# Mutating a minibinder against RaiA

The starting design is a 78-residue minibinder whose fold includes three strands and a helix. It has no reliably predicted position on its target, the ribosome-associated translation inhibitor RaiA from Alphaproteobacteria. Every structure and binding outcome here is computed by a prediction model, not measured.

Target sequence: MTIPLEIHFHGLEKSDAVENRIREKFAKLERHFDRMSHCRVVVEAPHRSPQKPKVFQVKIEISVPGRQALVITQEREGTKANEDLSLAIRDAFEAAQRHVDAMAEKLSSRVKSERGRRRPKPDTQADL

Starting binder: GVYLEAELHEDGSLEVVAEFFADPDDGYQLTANNMSFTKESYKRAPERLEKMMRRNGASDEDVRIAVSQLRRFLRKLQ

Co-folded model of the target and the binder:
């Protein structure tokens, strides 16, 4: 089943190549996590400021029925605009995959909690 | 609360992840801020993290904790 994917561009022109790359990454993510009901990707270009680093931002919003939304924001600073955008997209989807994998593990594995923070501390006052 | 991870890659780049909840009651939104810095720019990572976390709705306390942890990590790299 294919879920809805929205792709939005802010501060740059729509690009078929960039959209296709996002769709390829999304298809991979969808195979790993089948609980998504909707996904939105927002790509922002850097503001024109000669004195500041150029920063691309990619935001991925993932809706999961019955759960909170997962929001990934990836920033990438660089000097090679086309390469930096491509890397920002890659990194955003890799982060999204890590977080959906963690969510899926939590949803499916309930008995084998390793240890939250620490096991309860024993009394050290006992003199046996 | 807030969770921070930082990793230095082999090429000298730094990846930073901060996770926090915008609505902690029951329908909370998990927000993850992922940032990548070059080896030439990662000294500014604490300032950039603060700005991003505040933009994404983190509390002042969560910002302070995350930035402090990142500064501690960066000190160990020197």
């Amino acid at each position: 089943m294919t879920i809805p994917l929205e792709i939005h561009f802010h501060g740059l022109e729509k690009s078929d190549a960039v959209e296709n790359r996002i769709r390829e990454k999304f298809a991979k993510l969808e195979r790993h996590f089948d609980r998504m009901s909707h996904c939105r990707v927002v790509v922002e270009a850097p503001h024109r400021s000669p004195q500041k680093p150029k920063v691309f931002q990619v935001k991925i919003e993932i809706s999961v029925p019955g759960r909170q939304a997962l929001v990934i924001t990836q920033e990438r600073e660089g000097t090679k605009a086309n390469e930096d955008l491509s890397l920002a997209i890659r990194d955003a989807f890799e982060a999204a995959q890590r977080h959906v994998d963690a969510m899926a593990e939590k949803l499916s594995s309930r008995v084998k909690s390793e240890r939250g923070r620490r096991r309860p501390k024993p009394d050290t006052q006992a003199d046996l | 609360g807030v969770y921070l991870e930082a990793e230095l890659h082999e090429d000298g780049s730094l990846e930073v992840v901060a996770e926090f909840f915008a609505d902690p009651d029951d329908g909370y939104q998990l927000t993850a801020n992922n940032m990548s810095f070059t080896k030439e720019s990662y000294k500014r990572a604490p300032e950039r993290l603060e700005k991003m976390m505040r933009r994404n709705g983190a509390s002042d306390e969560d910002v302070r904790i995350a930035v402090s942890q990142l500064r501690r990590f960066l000190r160990k790299l020197q």

Each step mutates the incumbent, the best binder so far, and is judged against it. Residues belong to the binder unless marked as the target's.

## Step 1: N34S/R48K/R55L

N34 lies in strand 3, R48 and R55 in the helix, all without known contacts. What comes of shortening the first, swapping the second for lysine and making the third hydrophobic?

Prediction: The variant is predicted to bind worse. It finds no dependable pose, so contacts offer no explanation.

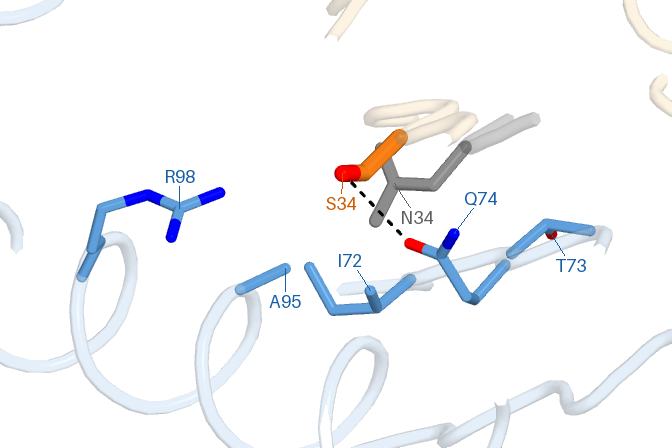
N34S near target T73, Q74 and A95, with the old side chain gray, the new one orange and target residues blue. The close-ups each come from a single predicted structure, whose polar contacts are dashed; the text goes by what most predictions agree on, which may be fewer bonds.

## Step 2: G27F/L30M/M35P

Loop residue G27 and strand 3 residues L30 and M35 have no established partners. How do phenylalanine, methionine and proline fare there?

Prediction: Predicted affinity decreases, and placement stays uncertain. Proline may disturb the strand, though its effect is not isolated.

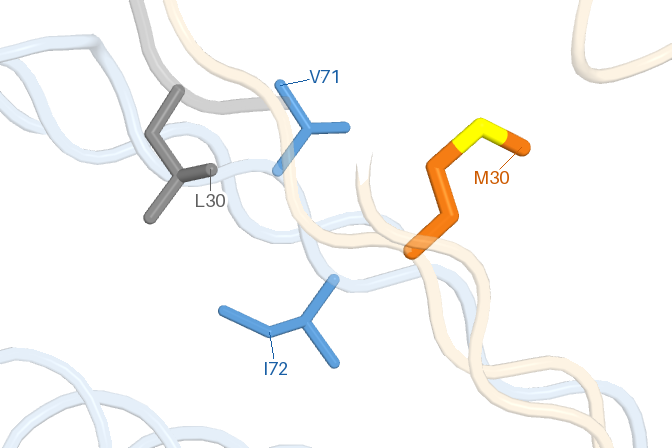
L30M, overlaid near target V71 and I72.

## Step 3: N34A/S36A/F37Y

These strand 3 residues have no assignable contacts. What if two polar side chains become alanine and the ring gains a hydroxyl?

Prediction: The predicted effect is negative, with no trustworthy interface to show why.

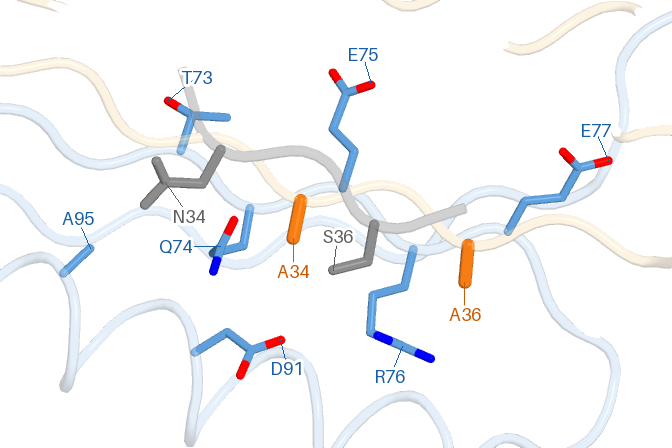
N34A/S36A beside target T73 through E77.

## Step 4: E19R/Y28F/L30Y

E19 in strand 2 reverses charge, while in strand 3 Y28 loses its hydroxyl and L30 turns aromatic. None has a known partner. What follows?

Prediction: Predicted affinity is about the same and the pose remains unresolved. The incumbent stays.

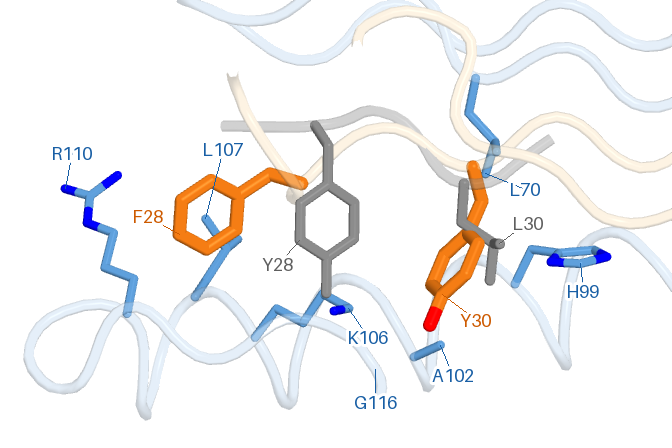
Y28F/L30Y, overlaid near target L70, H99 and K106.

## Step 5: M35H/T38H

Neither M35 nor loop residue T38 has a defined contact. What does histidine do at each?

Prediction: The predicted effect is roughly neutral. The binder still has no settled position, and the mutations are dropped.

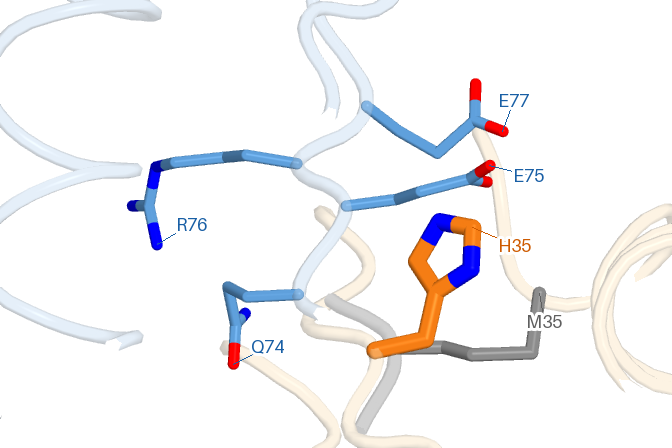
M35H beside target Q74 through E77.

## Step 6: G27K/T38I/R55K

Loop residues G27 and T38 and helix residue R55 also lack known partners. What is the effect of two lysines and an isoleucine?

Prediction: This is a predicted loss, unexplained because the docking remains unreliable.

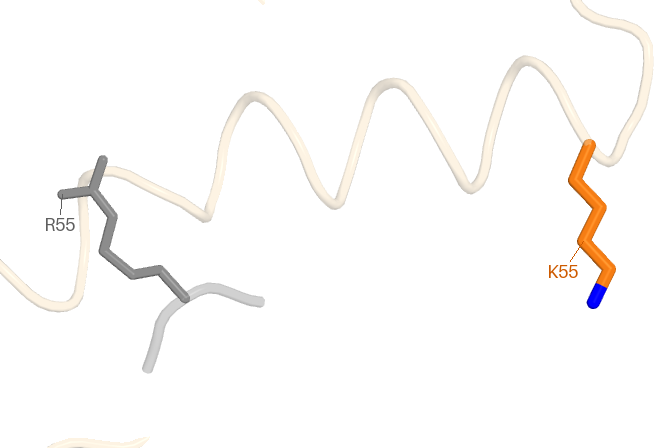
R55K in overlay, with no target residue close enough to draw.

## Step 7: E19I/F21Y

E19 and F21, in strand 2, have no established contacts. What if the acid becomes hydrophobic and the ring gains a hydroxyl?

Prediction: The variant is predicted to bind far better and becomes the incumbent, now with a defined pose. I19 rests against target M103 and K106, and Y21 against target Q68 and L107. Strand 3 pairs with the target strand around V71 to E75. Isoleucine plausibly suits the nonpolar patch on the target helix better than a charged residue does, but either mutation could be responsible.

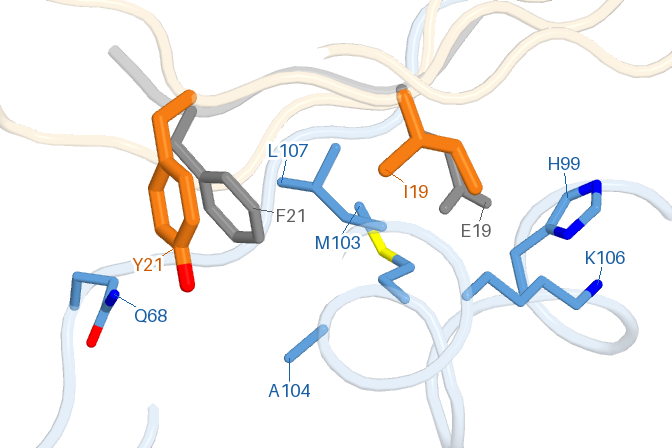
E19I/F21Y, overlaid near target Q68, M103, K106 and L107.

## Step 8: A6L/L8F/N34P

A6 and L8, in strand 1, make no lasting target contact. N34 forms backbone hydrogen bonds with target T73 and E75 and lies against target Q74 and A95. How do two larger side chains and a proline fare?

Prediction: Predicted affinity decreases sharply, and the defined pose is gone. Proline has no backbone NH to donate, so it probably breaks the strand pairing. The strand 1 mutations may also strain the fold.

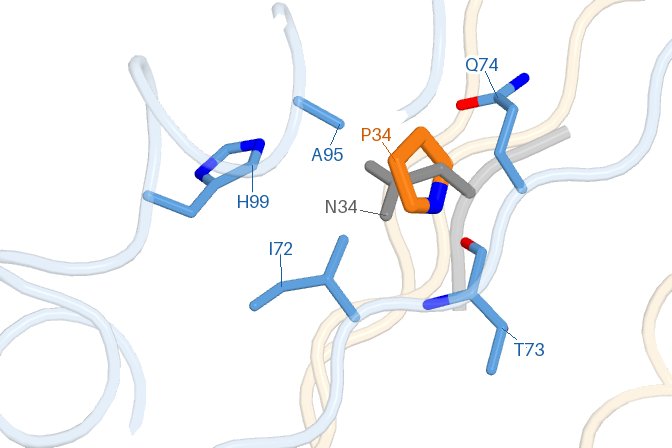
N34P, overlaid near target T73, Q74 and A95.

## Step 9: V17Q/A32V/T38L

V17, in strand 2, leans on target H99. A32 pairs through its backbone with target V71 and T73, while T38 has no consistent partner. What happens when 17 turns polar and the others become more hydrophobic?

Prediction: The result is a predicted gain, and all three mutations carry forward. Q17 only grazes target H99, but V32 keeps its pairing and adds packing against target I72 and H99. L38 meets target P53 and E77, with a backbone hydrogen bond to the latter.

The pose shifts: Y28 now pairs with target R67 and A69, while Y21 leaves target Q68 and L30 leaves target M103. Longer pairing and added packing likely outweigh the losses.

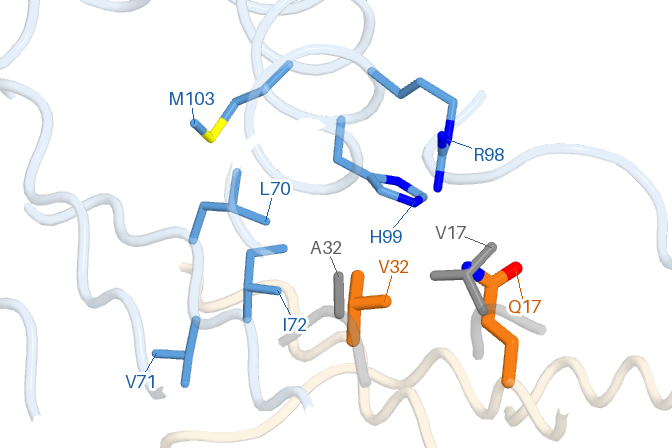
V17Q/A32V near target I72, H99 and M103.

## Step 10: F20Y/N33V/M52L

F20, in strand 2, makes no stable target contact, N33 brushes target T73, and M52 in the helix sits against target T73 and E75. What do a hydroxyl and two branched side chains change?

Prediction: Predicted affinity increases, making this the incumbent. The mutated positions keep much the same contacts, but L38 reaches target G78 and N56 hydrogen-bonds to target K59. Valine favors strands and leucine helices, so a steadier binder is one possible reason.

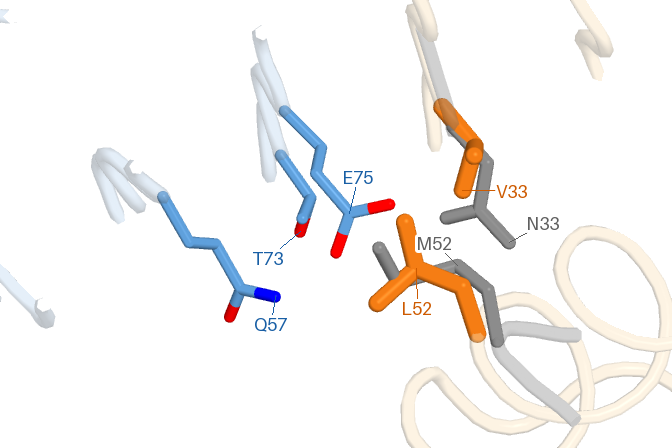
N33V/M52L near target Q57, T73 and E75.

## Step 11: L4F/R44H

L4, in strand 1, has no regular target partner. R44, in the helix, sits near the like charge of target K52. What do phenylalanine and histidine bring?

Prediction: The predicted effect is positive, and both mutations are kept. Neither new residue holds a target contact. Mostly uncharged histidine may relieve repulsion from target K52, although F4 could contribute through the fold.

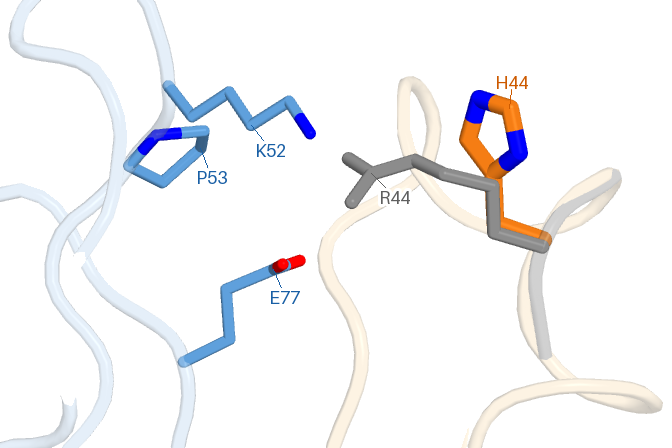
R44H near target K52, P53 and E77.

## Step 12: D26S/M35Y/R48Q

Loop residue D26 skims target R67, and M35 rests on target E75. Binder R48 forms salt bridges with target E75 and E77 but also lies near the target's own R48. What follows from removing two charges and adding a ring?

Prediction: The variant is predicted to bind far worse. Y35 contacts target V55, E75 and E77, but S26 loses touch and Q48 merely grazes target K52. The pose moves and Y28 comes unpaired. Losing the salt bridges at 48 may be costly, even though R55 gains one to target E75.

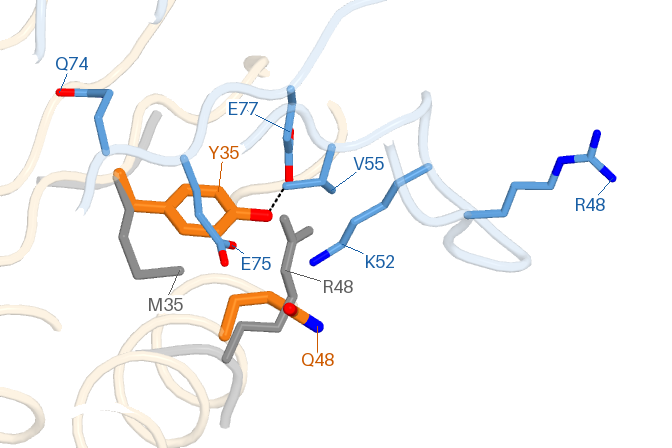
M35Y/R48Q near target K52, V55, E75 and E77.

## Step 13: Q29E/L52H

Q29, in strand 3, lies against target A69 and V71, and L52 against target T73 and E75. What if one becomes acidic and the other a polar ring?

Prediction: Predicted affinity decreases. E29 retains its contacts, while H52 trades packing for a hydrogen bond to target T73. N56 loses its bond to that residue, and Y28 its bond to target R67. Nonpolar packing may suit position 52 better, though the new charge at 29 could also matter.

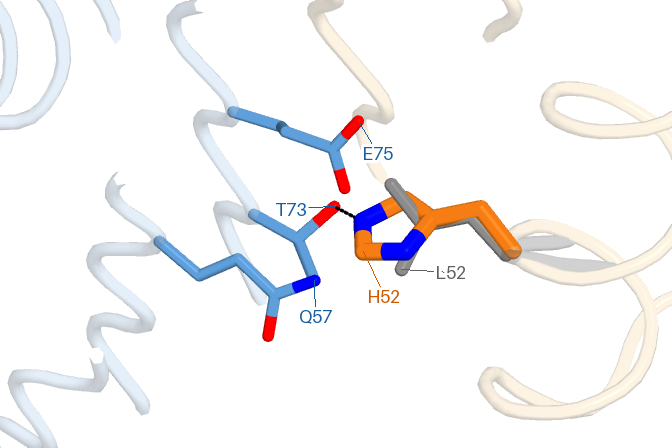
L52H near target Q57, T73 and E75.

## Step 14: Y28M/L38S/R55F

Y28 pairs with target R67 and A69 and lies on target Q68. L38 covers target P53, E77 and G78, and R55 just reaches target Q57. How do methionine, serine and phenylalanine compare?

Prediction: A large predicted loss follows, with a shifted pose. M28 is unpaired, S38 hydrogen-bonds to target E77 without leucine's packing, and F55 has no lasting contact. Loosening both ends of the paired strand is the likely cause.

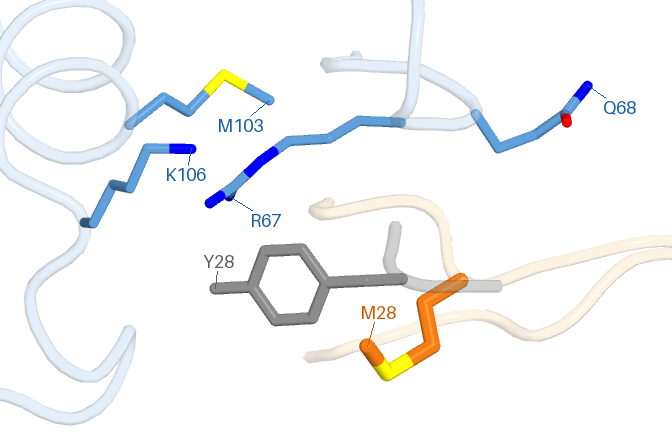
Y28M near target R67, Q68 and M103.

## Step 15: F37H/E40M

F37 makes only glancing contact with target E77, and E40 in the helix rests on target P53. What if the ring turns polar and the acid hydrophobic?

Prediction: The predicted effect is strongly negative, despite new contacts. H37 lies against target R76 and bonds to the backbone of target E77, while M40 touches target P53 and E77. The binder shifts, separating L38 from target P53, M35 from target E75 and Y28 from target R67. Perhaps F37 supports the fold that positions them.

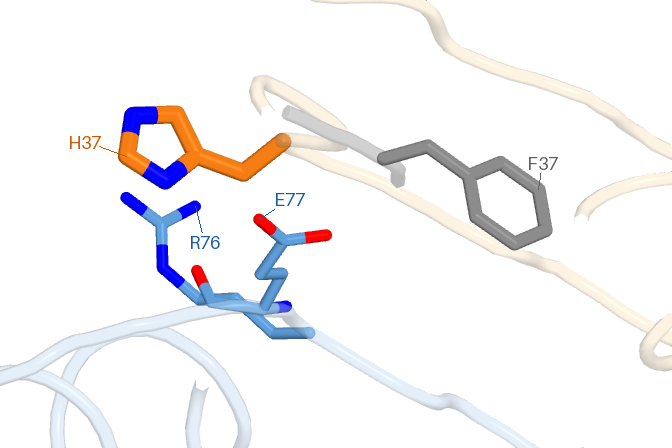
F37H, overlaid near target R76 and E77.

## Step 16: L30W/N34E/M35K

L30 pairs with target A69 and V71 and touches target L70. Paired residue N34 also hydrogen-bonds to target Q74, and M35 rests on target E75. What do a bulky ring and two charges do?

Prediction: The variant is predicted to bind worse. W30 extends to target A102, M103 and P120. E34 gives up target Q74 for a salt bridge with target R98, and K35 bridges to target E75 and E77. Binder R48 loses its bridge to target E75, so K35 may be competing with it. Y28 also lets go of target R67, and E40 of target P53.

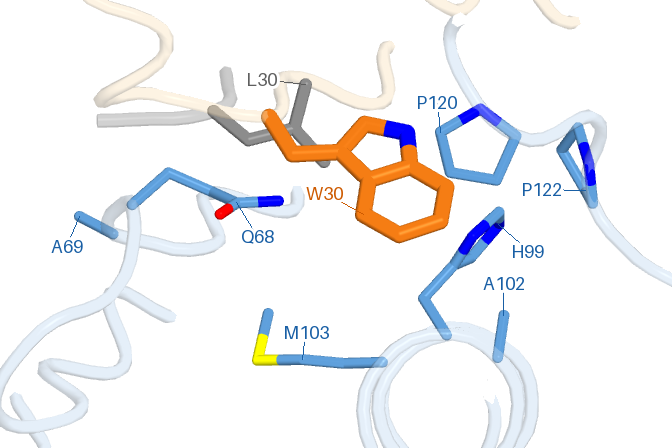
L30W near target A102, M103 and P120.

## Step 17: V32S/S36R/R48F

V32 sits against target I72 and H99, S36 pairs with target E75 and E77, and binder R48 bridges to the same acids. What comes of serine at 32, arginine at 36 and a ring at 48?

Prediction: Predicted affinity decreases greatly. S32 keeps its partners but offers less nonpolar surface. R36 gains a salt bridge with target D91 while approaching the positive target R76 and R90. F48 touches target P53 instead of the acids. The pose shifts and Y28 comes unpaired. Poorer charge matching is a plausible contributor.

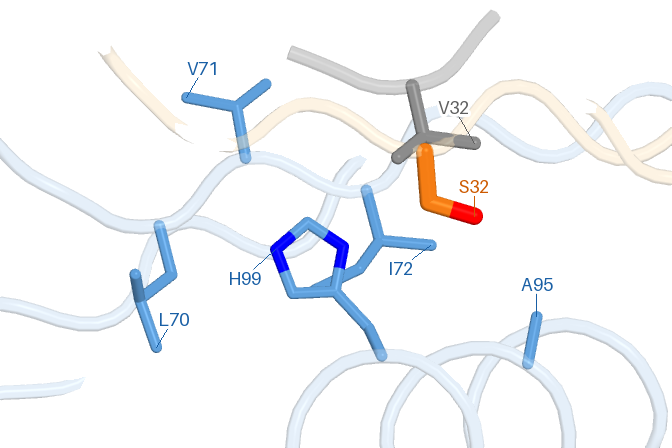
V32S near target I72, A95 and H99.

## Step 18: L38R/E40A

L38 lies across target P53, E77 and G78, and E40 also touches target P53. How do arginine and alanine fare?

Prediction: This is a predicted loss. R38 holds on to target E77 but forms no salt bridge, and neither new residue reaches target P53. Y28 also loses its pairing. Uncovering the proline probably contributes.

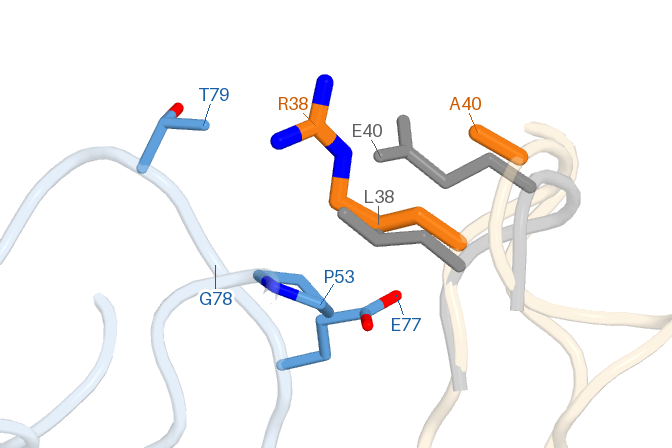
L38R/E40A near target P53, E77 and G78.

## The final design

The best design comes from step 11 and carries L4F/V17Q/E19I/F20Y/F21Y/A32V/N33V/T38L/R44H/M52L. It is predicted to bind far better than the start, with a confidently modelled interface.

Final binder: GVYFEAELHEDGSLEVQAIYYADPDDGYQLTVVNMSFLKESYKHAPERLEKLMRRNGASDEDVRIAVSQLRRFLRKLQ

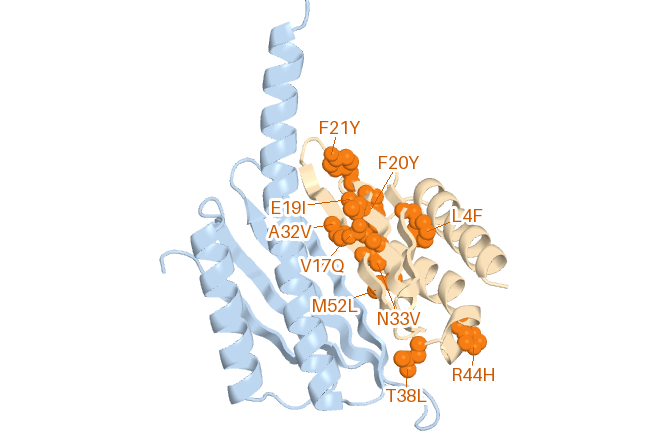
The final complex, with the target pale blue, the binder pale orange and side chains that differ from the start as orange spheres.

## What RaiA wants from a binder

The predictions favor a binder strand that pairs along target R67 to E77, through the backbones of Y28, L30, V32, N34 and S36. Side chains reinforce it: Y28 on target Q68, L30 on target L70, valine at 32 on target I72 and H99, and the amide of N34 bonded to target Q74. Nonpolar side chains appear to suit position 19, now against target H99, and position 38, over target P53.

From the helix, the predictions favor arginine at 48 for target E75 and E77, leucine at 52 against target T73 and E75, and polar S41 and N56 for hydrogen bonds to target E77, K59 and T73.

They argue against proline in the pairing strand, positive charge beside target K52 or R76, and new contacts that displace the existing pose. Because every step combines mutations, these preferences for individual positions remain inferences.